Biochemist: What are the starting sequences, and how does the binder sit?

The target, the chaperone NapD from Betaproteobacteria: MGRMNISSAIMYIAPERLEEACVALLQMPGVEIHARSPEGKVVVTLEDDDTNSAADKYVALHGVAGVASVAMVYQYSDDESKDTEEVEA

The starting minibinder, 66 residues long: SEERFIREIFREGIKKIKQAKSREEAEKIVEEVQKEYEDEFPGKEGLIGRIFLVLKEVIDIIFENQ

Predicted complex (target, then binder):
Amino acid sequence: MGRMNISSAIMYIAPERLEEACVALLQMPGVEIHARSPEGKVVVTLEDDDTNSAADKYVALHGVAGVASVAMVYQYSDDESKDTEEVEA
Amino acid sequence: SEERFIREIFREGIKKIKQAKSREEAEKIVEEVQKEYEDEFPGKEGLIGRIFLVLKEVIDIIFENQ
Repeated sequence: MGRMNISSAIMYIAPERLEEACVALLQMPGVEIHARSPEGKVVVTLEDDDTNSAADKYVALHGVAGVASVAMVYQYSDDESKDTEEVEA
Repeated sequence: SEERFIREIFREGIKKIKQAKSREEAEKIVEEVQKEYEDEFPGKEGLIGRIFLVLKEVIDIIFENQ
């Protein structure tokens, strides 16, 4: 049974490191950048087929150099595991 | 099925926002699409609302920082 998870986050990145951070984000499997501002606000999605928690995904995104904060907004899964999972921050 | 359409909501919204010519057009489109999905998938309004919250942030980025 194929599972597909999509997570969405709003990231706040130091503006002076924004280009560097976006390059690193685009190398992460399943990450897409949908919008970015010169002030360092970046909207991303992460698609994968594993069961990594939203907390693990938060840590991976926040680990990119220059990232000041990450707000995980939603996670959706085909298996309907939950809307109110413990993974919300 | 209908649940696969939910996975595509975000991507459809992004495409429409990026095609819009103004903030007002983008906001109107997003609101109309959100209502369509909420009508189509009763019981999923919470998830749909969060998806569209992110899409509204995309609108703010695209049209506010030009």

Structural biologist: Every structure and outcome here is computed, with no measured affinity behind it. The binder lays helices 1 and 3 across the target's strands. Helix 1 reaches target His34, Thr45 and Tyr76, with salt bridges nearby. Helix 3 runs from target Tyr74 and Val73 toward Ala35, Val43 and Lys41.

Biochemist: Is p.Glu2Met, in helix 1, predicted to make the binder engage the target more strongly?

Structural biologist: No, less strongly than the starting design. Binder Glu2 has no stable contact, whereas methionine rests on target Tyr76. However, binder Leu47 loses that same tyrosine, so the new contact may displace a more useful one.

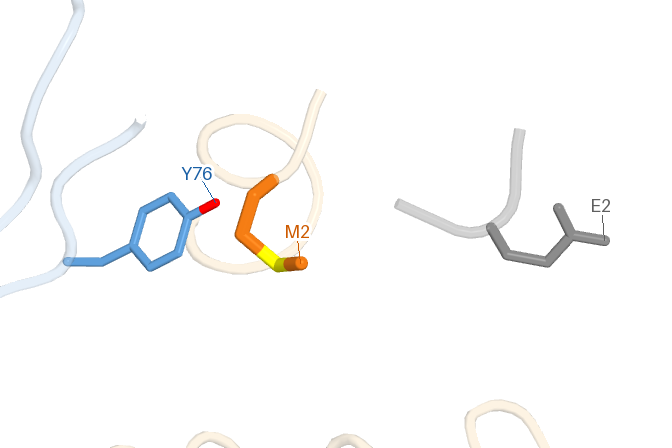
Substitution p.Glu2Met near target Tyr76, with the old side chain gray, the new one orange and target residues blue. Here and below, any dashes link polar atoms that lie close in one sampled model; the text counts only contacts that most of the models share.

Biochemist: True or false: p.Leu47Ala, in helix 3, strengthens predicted binding.

Structural biologist: False; it gets far weaker. Leucine lies against target Tyr74 and Tyr76, while alanine only grazes Tyr74, and the binder shifts. A methyl group is probably too short to cover those rings.

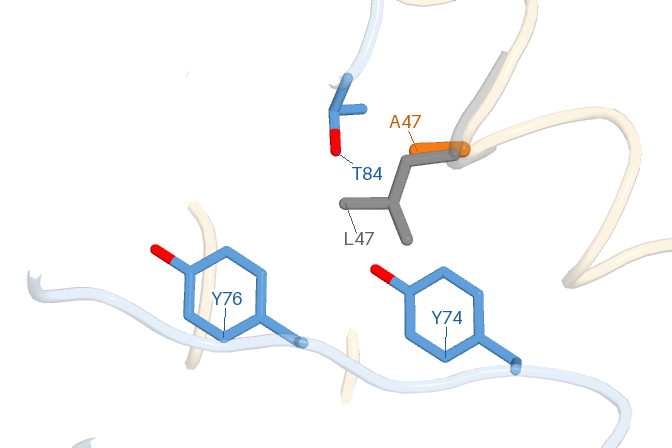
Substitution p.Leu47Ala with target Tyr74 and Tyr76.

Biochemist: Does p.Ile14His, in helix 1, reduce predicted binding?

Structural biologist: Yes, it does. Both side chains touch target His34, and histidine adds a hydrogen bond to its backbone. But binder Lys18 loses its own bond to that backbone, suggesting that one bond merely replaces another while a hydrophobic side chain is given up.

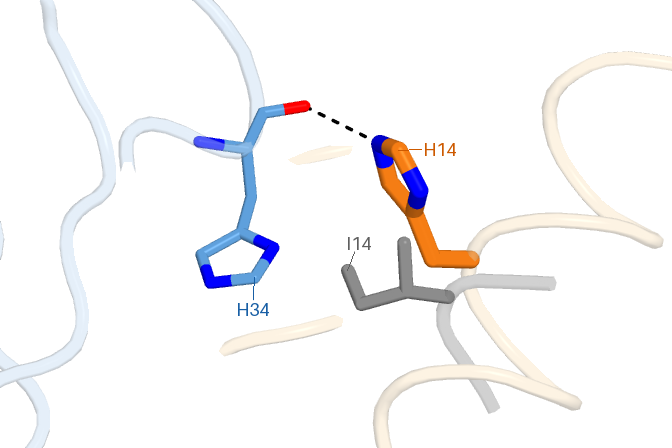
Substitution p.Ile14His beside target His34.

Biochemist: Is p.Phe10Asn, also in helix 1, bad news for modelled binding?

Structural biologist: Yes, it's bad news. Phenylalanine sits against target His34 and Thr45. Asparagine gives up both for a hydrogen bond to target Tyr74, which apparently cannot make up for the lost nonpolar surface.

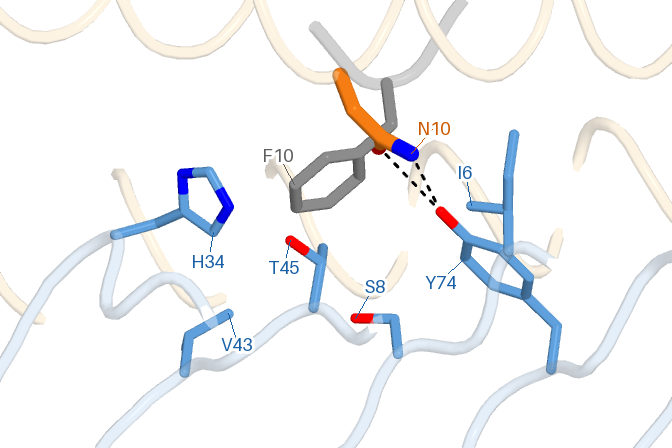
Substitution p.Phe10Asn among target His34, Thr45 and Tyr74.

Biochemist: Is the p.Arg7His variant a predicted gain or loss?

Structural biologist: Seemingly neither, so it is not carried forward. From helix 1, arginine touches target Met4 and Tyr76 and forms a salt bridge with target Asp78. Histidine touches target Ile6 instead. That salt bridge therefore looks dispensable.

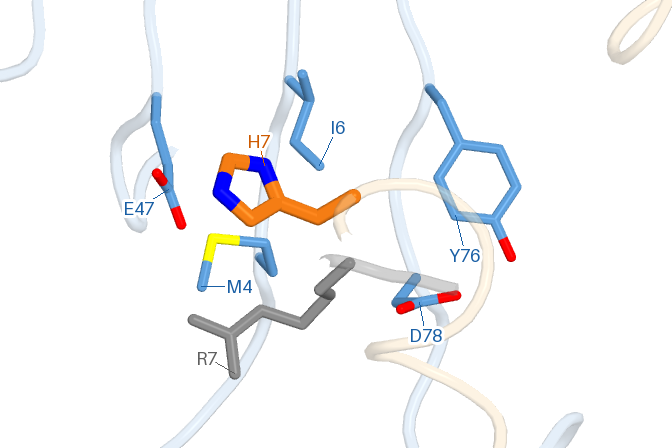
Substitution p.Arg7His with target Met4, Ile6, Tyr76 and Asp78.

Biochemist: Is p.Val54Ala, in helix 3, expected to enhance or reduce affinity?

Structural biologist: It is expected to reduce it greatly. Alanine still reaches target Val73 and Tyr74, as valine does, but binder Leu47 loses Tyr74. The smaller side chain probably fills this hydrophobic patch poorly, even with the same partners.

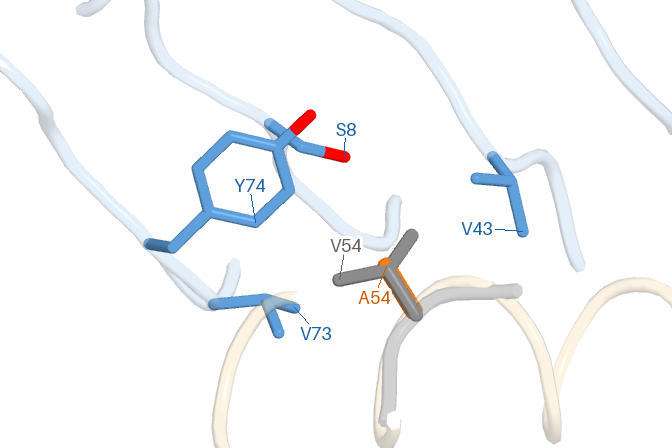
Substitution p.Val54Ala against target Val73 and Tyr74.

Biochemist: Will p.Phe10His let the modelled binder engage more strongly?

Structural biologist: No, less strongly. Histidine preserves the packing against target His34 and Thr45 and adds hydrogen bonds to target His34 and Tyr74. Since asparagine also fares worse, I infer that this site prefers a nonpolar ring. Polar groups must shed water to enter an interface, and new bonds may not repay that cost.

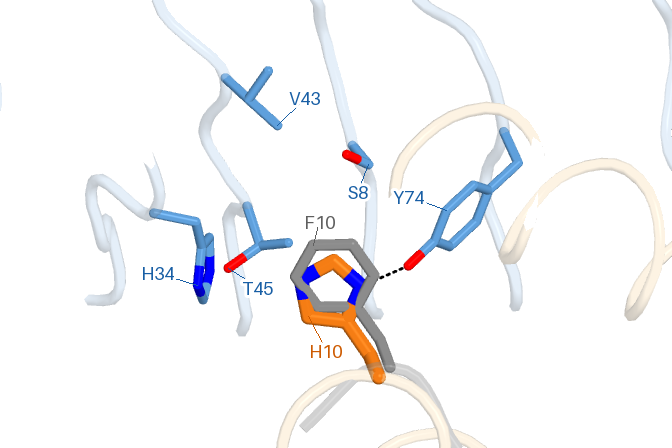
Substitution p.Phe10His among target His34, Thr45 and Tyr74.

Biochemist: True or false: p.Val58Phe, in helix 3, improves predicted binding.

Structural biologist: False; it becomes much weaker. Valine nestles against target Ala35 and Val43. With phenylalanine, the prediction finds no reliable placement for the binder, so new contacts cannot be read. The ring may simply be too large.

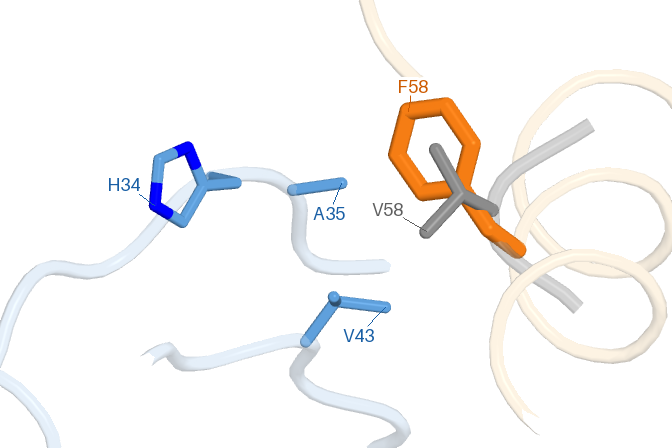
Substitution p.Val58Phe near target Ala35 and Val43.

Biochemist: Does p.Glu57Gln, next door, lower computed binding?

Structural biologist: Yes, it lowers it. Glutamate touches target Ile10 and forms a salt bridge with target Lys41. Glutamine contacts both, but offers the lysine a neutral hydrogen bond. With the shape so similar, the missing charge is the likely cause.

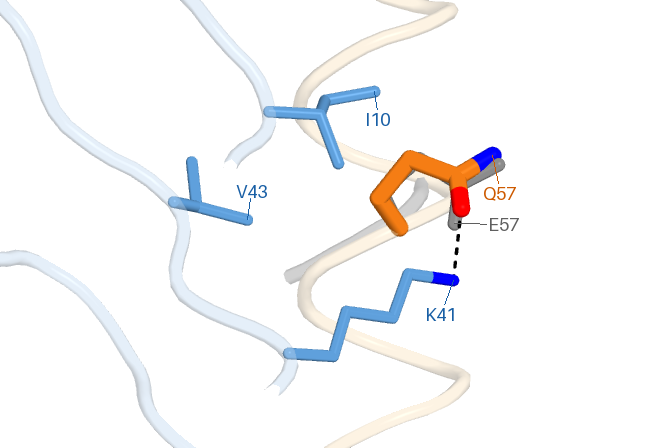
Substitution p.Glu57Gln with target Ile10 and Lys41.

Biochemist: Is p.Ile6Leu, in helix 1, bad news for predicted binding?

Structural biologist: Yes, binding is predicted to weaken. Both isomers lean on target Tyr76, so the contacts do not explain the difference.

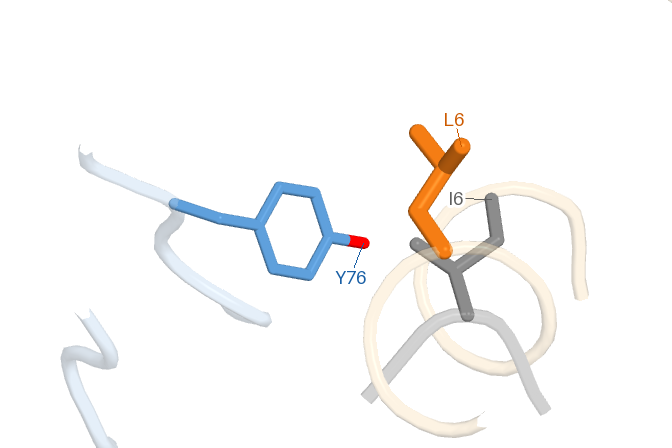
Substitution p.Ile6Leu beside target Tyr76.

Biochemist: Does the p.Leu47Glu variant come out as a predicted gain or loss?

Structural biologist: Seemingly a large loss. Glutamate keeps target Tyr76 but lets go of target Tyr74, as does binder Val54. Together with the alanine variant, this suggests that position 47 needs both reach and hydrophobic character.

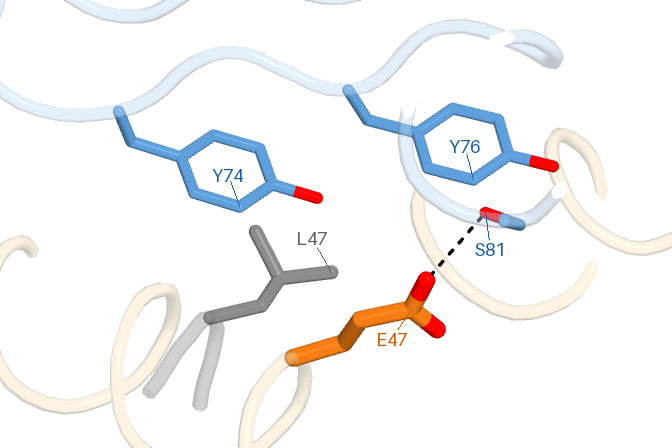
Substitution p.Leu47Glu with target Tyr74 and Tyr76.

Biochemist: Is p.Arg50Phe, in helix 3, expected to enhance or reduce affinity?

Structural biologist: It is expected to enhance it, and this variant replaces the starting design as the best design so far. Arginine touches only target Tyr74, while phenylalanine covers target Val73 as well. An uncharged ring plausibly suits this hydrophobic patch better than a flexible, charged chain.

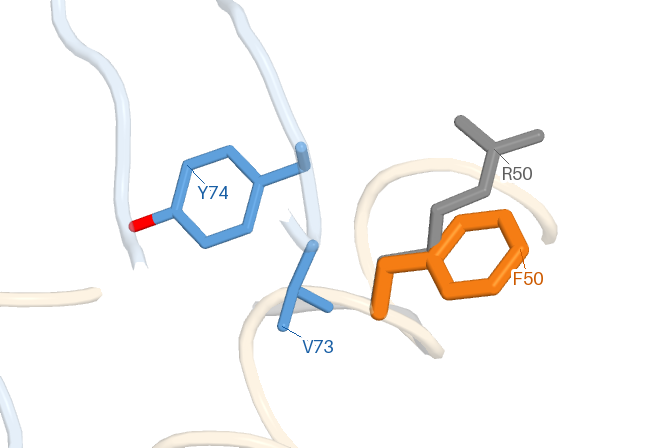
Substitution p.Arg50Phe against target Val73 and Tyr74.

Biochemist: With Phe50 in place, is p.Glu2Met predicted to make the binder engage more strongly?

Structural biologist: No, far less strongly than the best design so far. Methionine again reaches target Tyr76, where glutamate has no lasting contact, and binder Leu47 again loses it. This time the binder also shifts. The repeat supports the idea that the two side chains compete for that tyrosine.

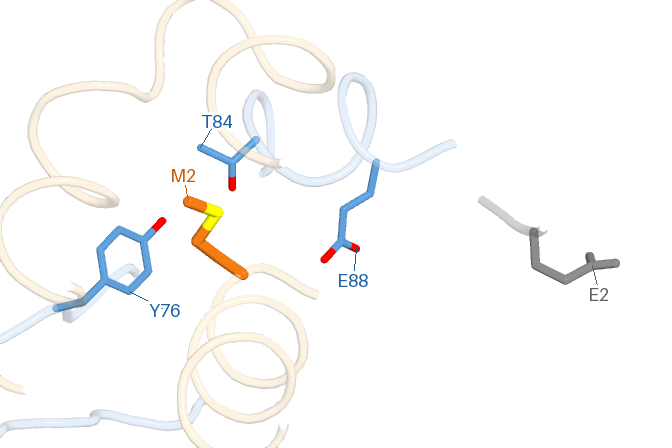
Substitution p.Glu2Met in the Phe50 design, near target Tyr76.

Biochemist: True or false: p.Ile6Tyr strengthens modelled binding.

Structural biologist: False; it gets much weaker. The side chain leaves target Tyr76 for the target's own Ile6. The binder moves, its Leu47 and Ile51 lose target Tyr74, and its Lys18 loses the bond to target His34. Since leucine also falls short, this position may depend on isoleucine's particular shape.

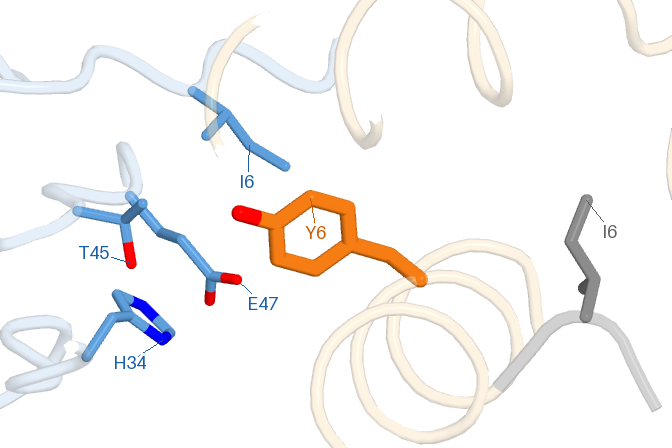
Substitution p.Ile6Tyr on the binder, with target Ile6, His34 and Thr45.

Biochemist: Does p.Phe50Trp reduce predicted binding?

Structural biologist: Yes, sharply. Tryptophan keeps target Tyr74 but swaps target Val73 for target Ile6. The binder is displaced, and its Leu47 and Ile51 both come off Tyr74. The larger ring probably disrupts the packing of its neighbors.

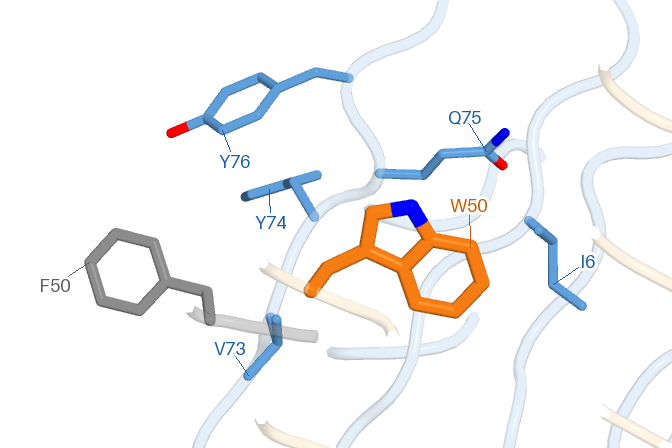
Substitution p.Phe50Trp with target Ile6, Val73 and Tyr74.

Biochemist: Is p.Glu3Ala, in helix 1, bad news for predicted binding?

Structural biologist: No, it's good news, and the substitution is kept alongside Phe50. In the Phe50 design, binder Glu3 has no consistent contact. Alanine touches target Met4, and its backbone hydrogen-bonds to target Asp78. The binder resettles, with its Ser1 bonding to Asp78 and its Glu2 both touching and bonding to target Tyr76. Removing a negative charge near Asp78 may let this end of the helix approach, though smaller size could matter too.

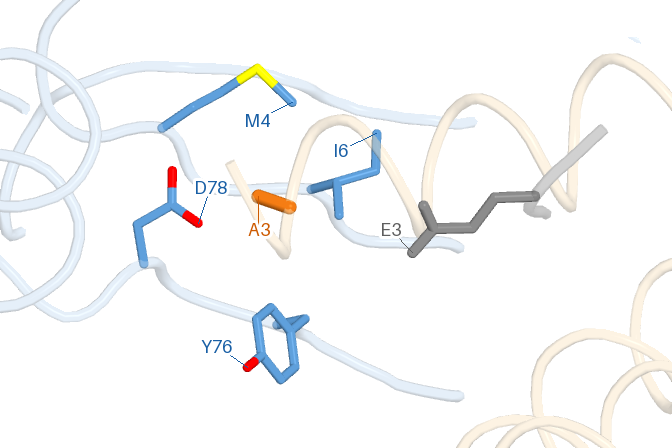
Substitution p.Glu3Ala with target Met4, Tyr76 and Asp78.

Biochemist: Which design is best overall?

Structural biologist: The one combining p.Arg50Phe and p.Glu3Ala. It is predicted to bind far better than the starting design, and its interface is modelled with confidence.

Its sequence: SEARFIREIFREGIKKIKQAKSREEAEKIVEEVQKEYEDEFPGKEGLIGFIFLVLKEVIDIIFENQ

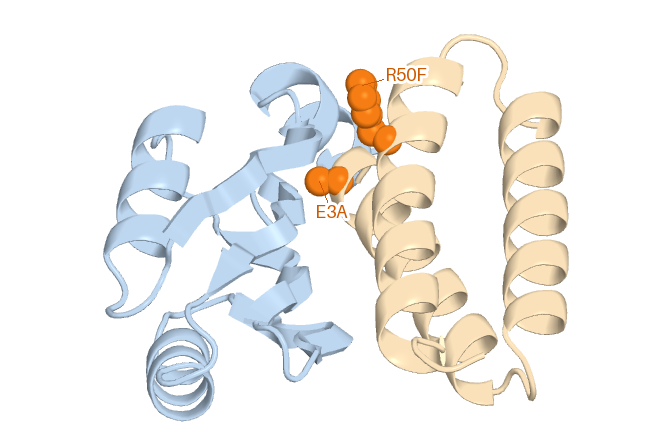
The whole final complex, with the target pale blue, the binder pale orange and the substituted side chains as orange spheres.

Biochemist: What does this target want from a binder?

Structural biologist: The predictions favor closely fitted hydrophobic side chains over its strands. On helix 3, that means Leu47, Phe50 and Val54 around target Val73, Tyr74 and Tyr76, and a compact Val58 against target Ala35 and Val43. Binder Ile51 and Ile61 also pack at the interface, though no variant tests them. On helix 1, they favor Ile6 on target Tyr76, with Phe10 and Ile14 against target His34.

Among polar contacts, the predictions favor a negative charge at binder position 57, facing target Lys41, while position 7 tolerates histidine. At the binder's tip they favor a small, neutral Ala3 and keeping Glu2, which ends up paired with target Lys82.

They disfavor shrinking binder positions 47 and 54, placing oversized rings at 6, 50 or 58, and putting methionine at 2. They also disfavor making positions 10, 14 or 47 polar, even where that brings a new hydrogen bond.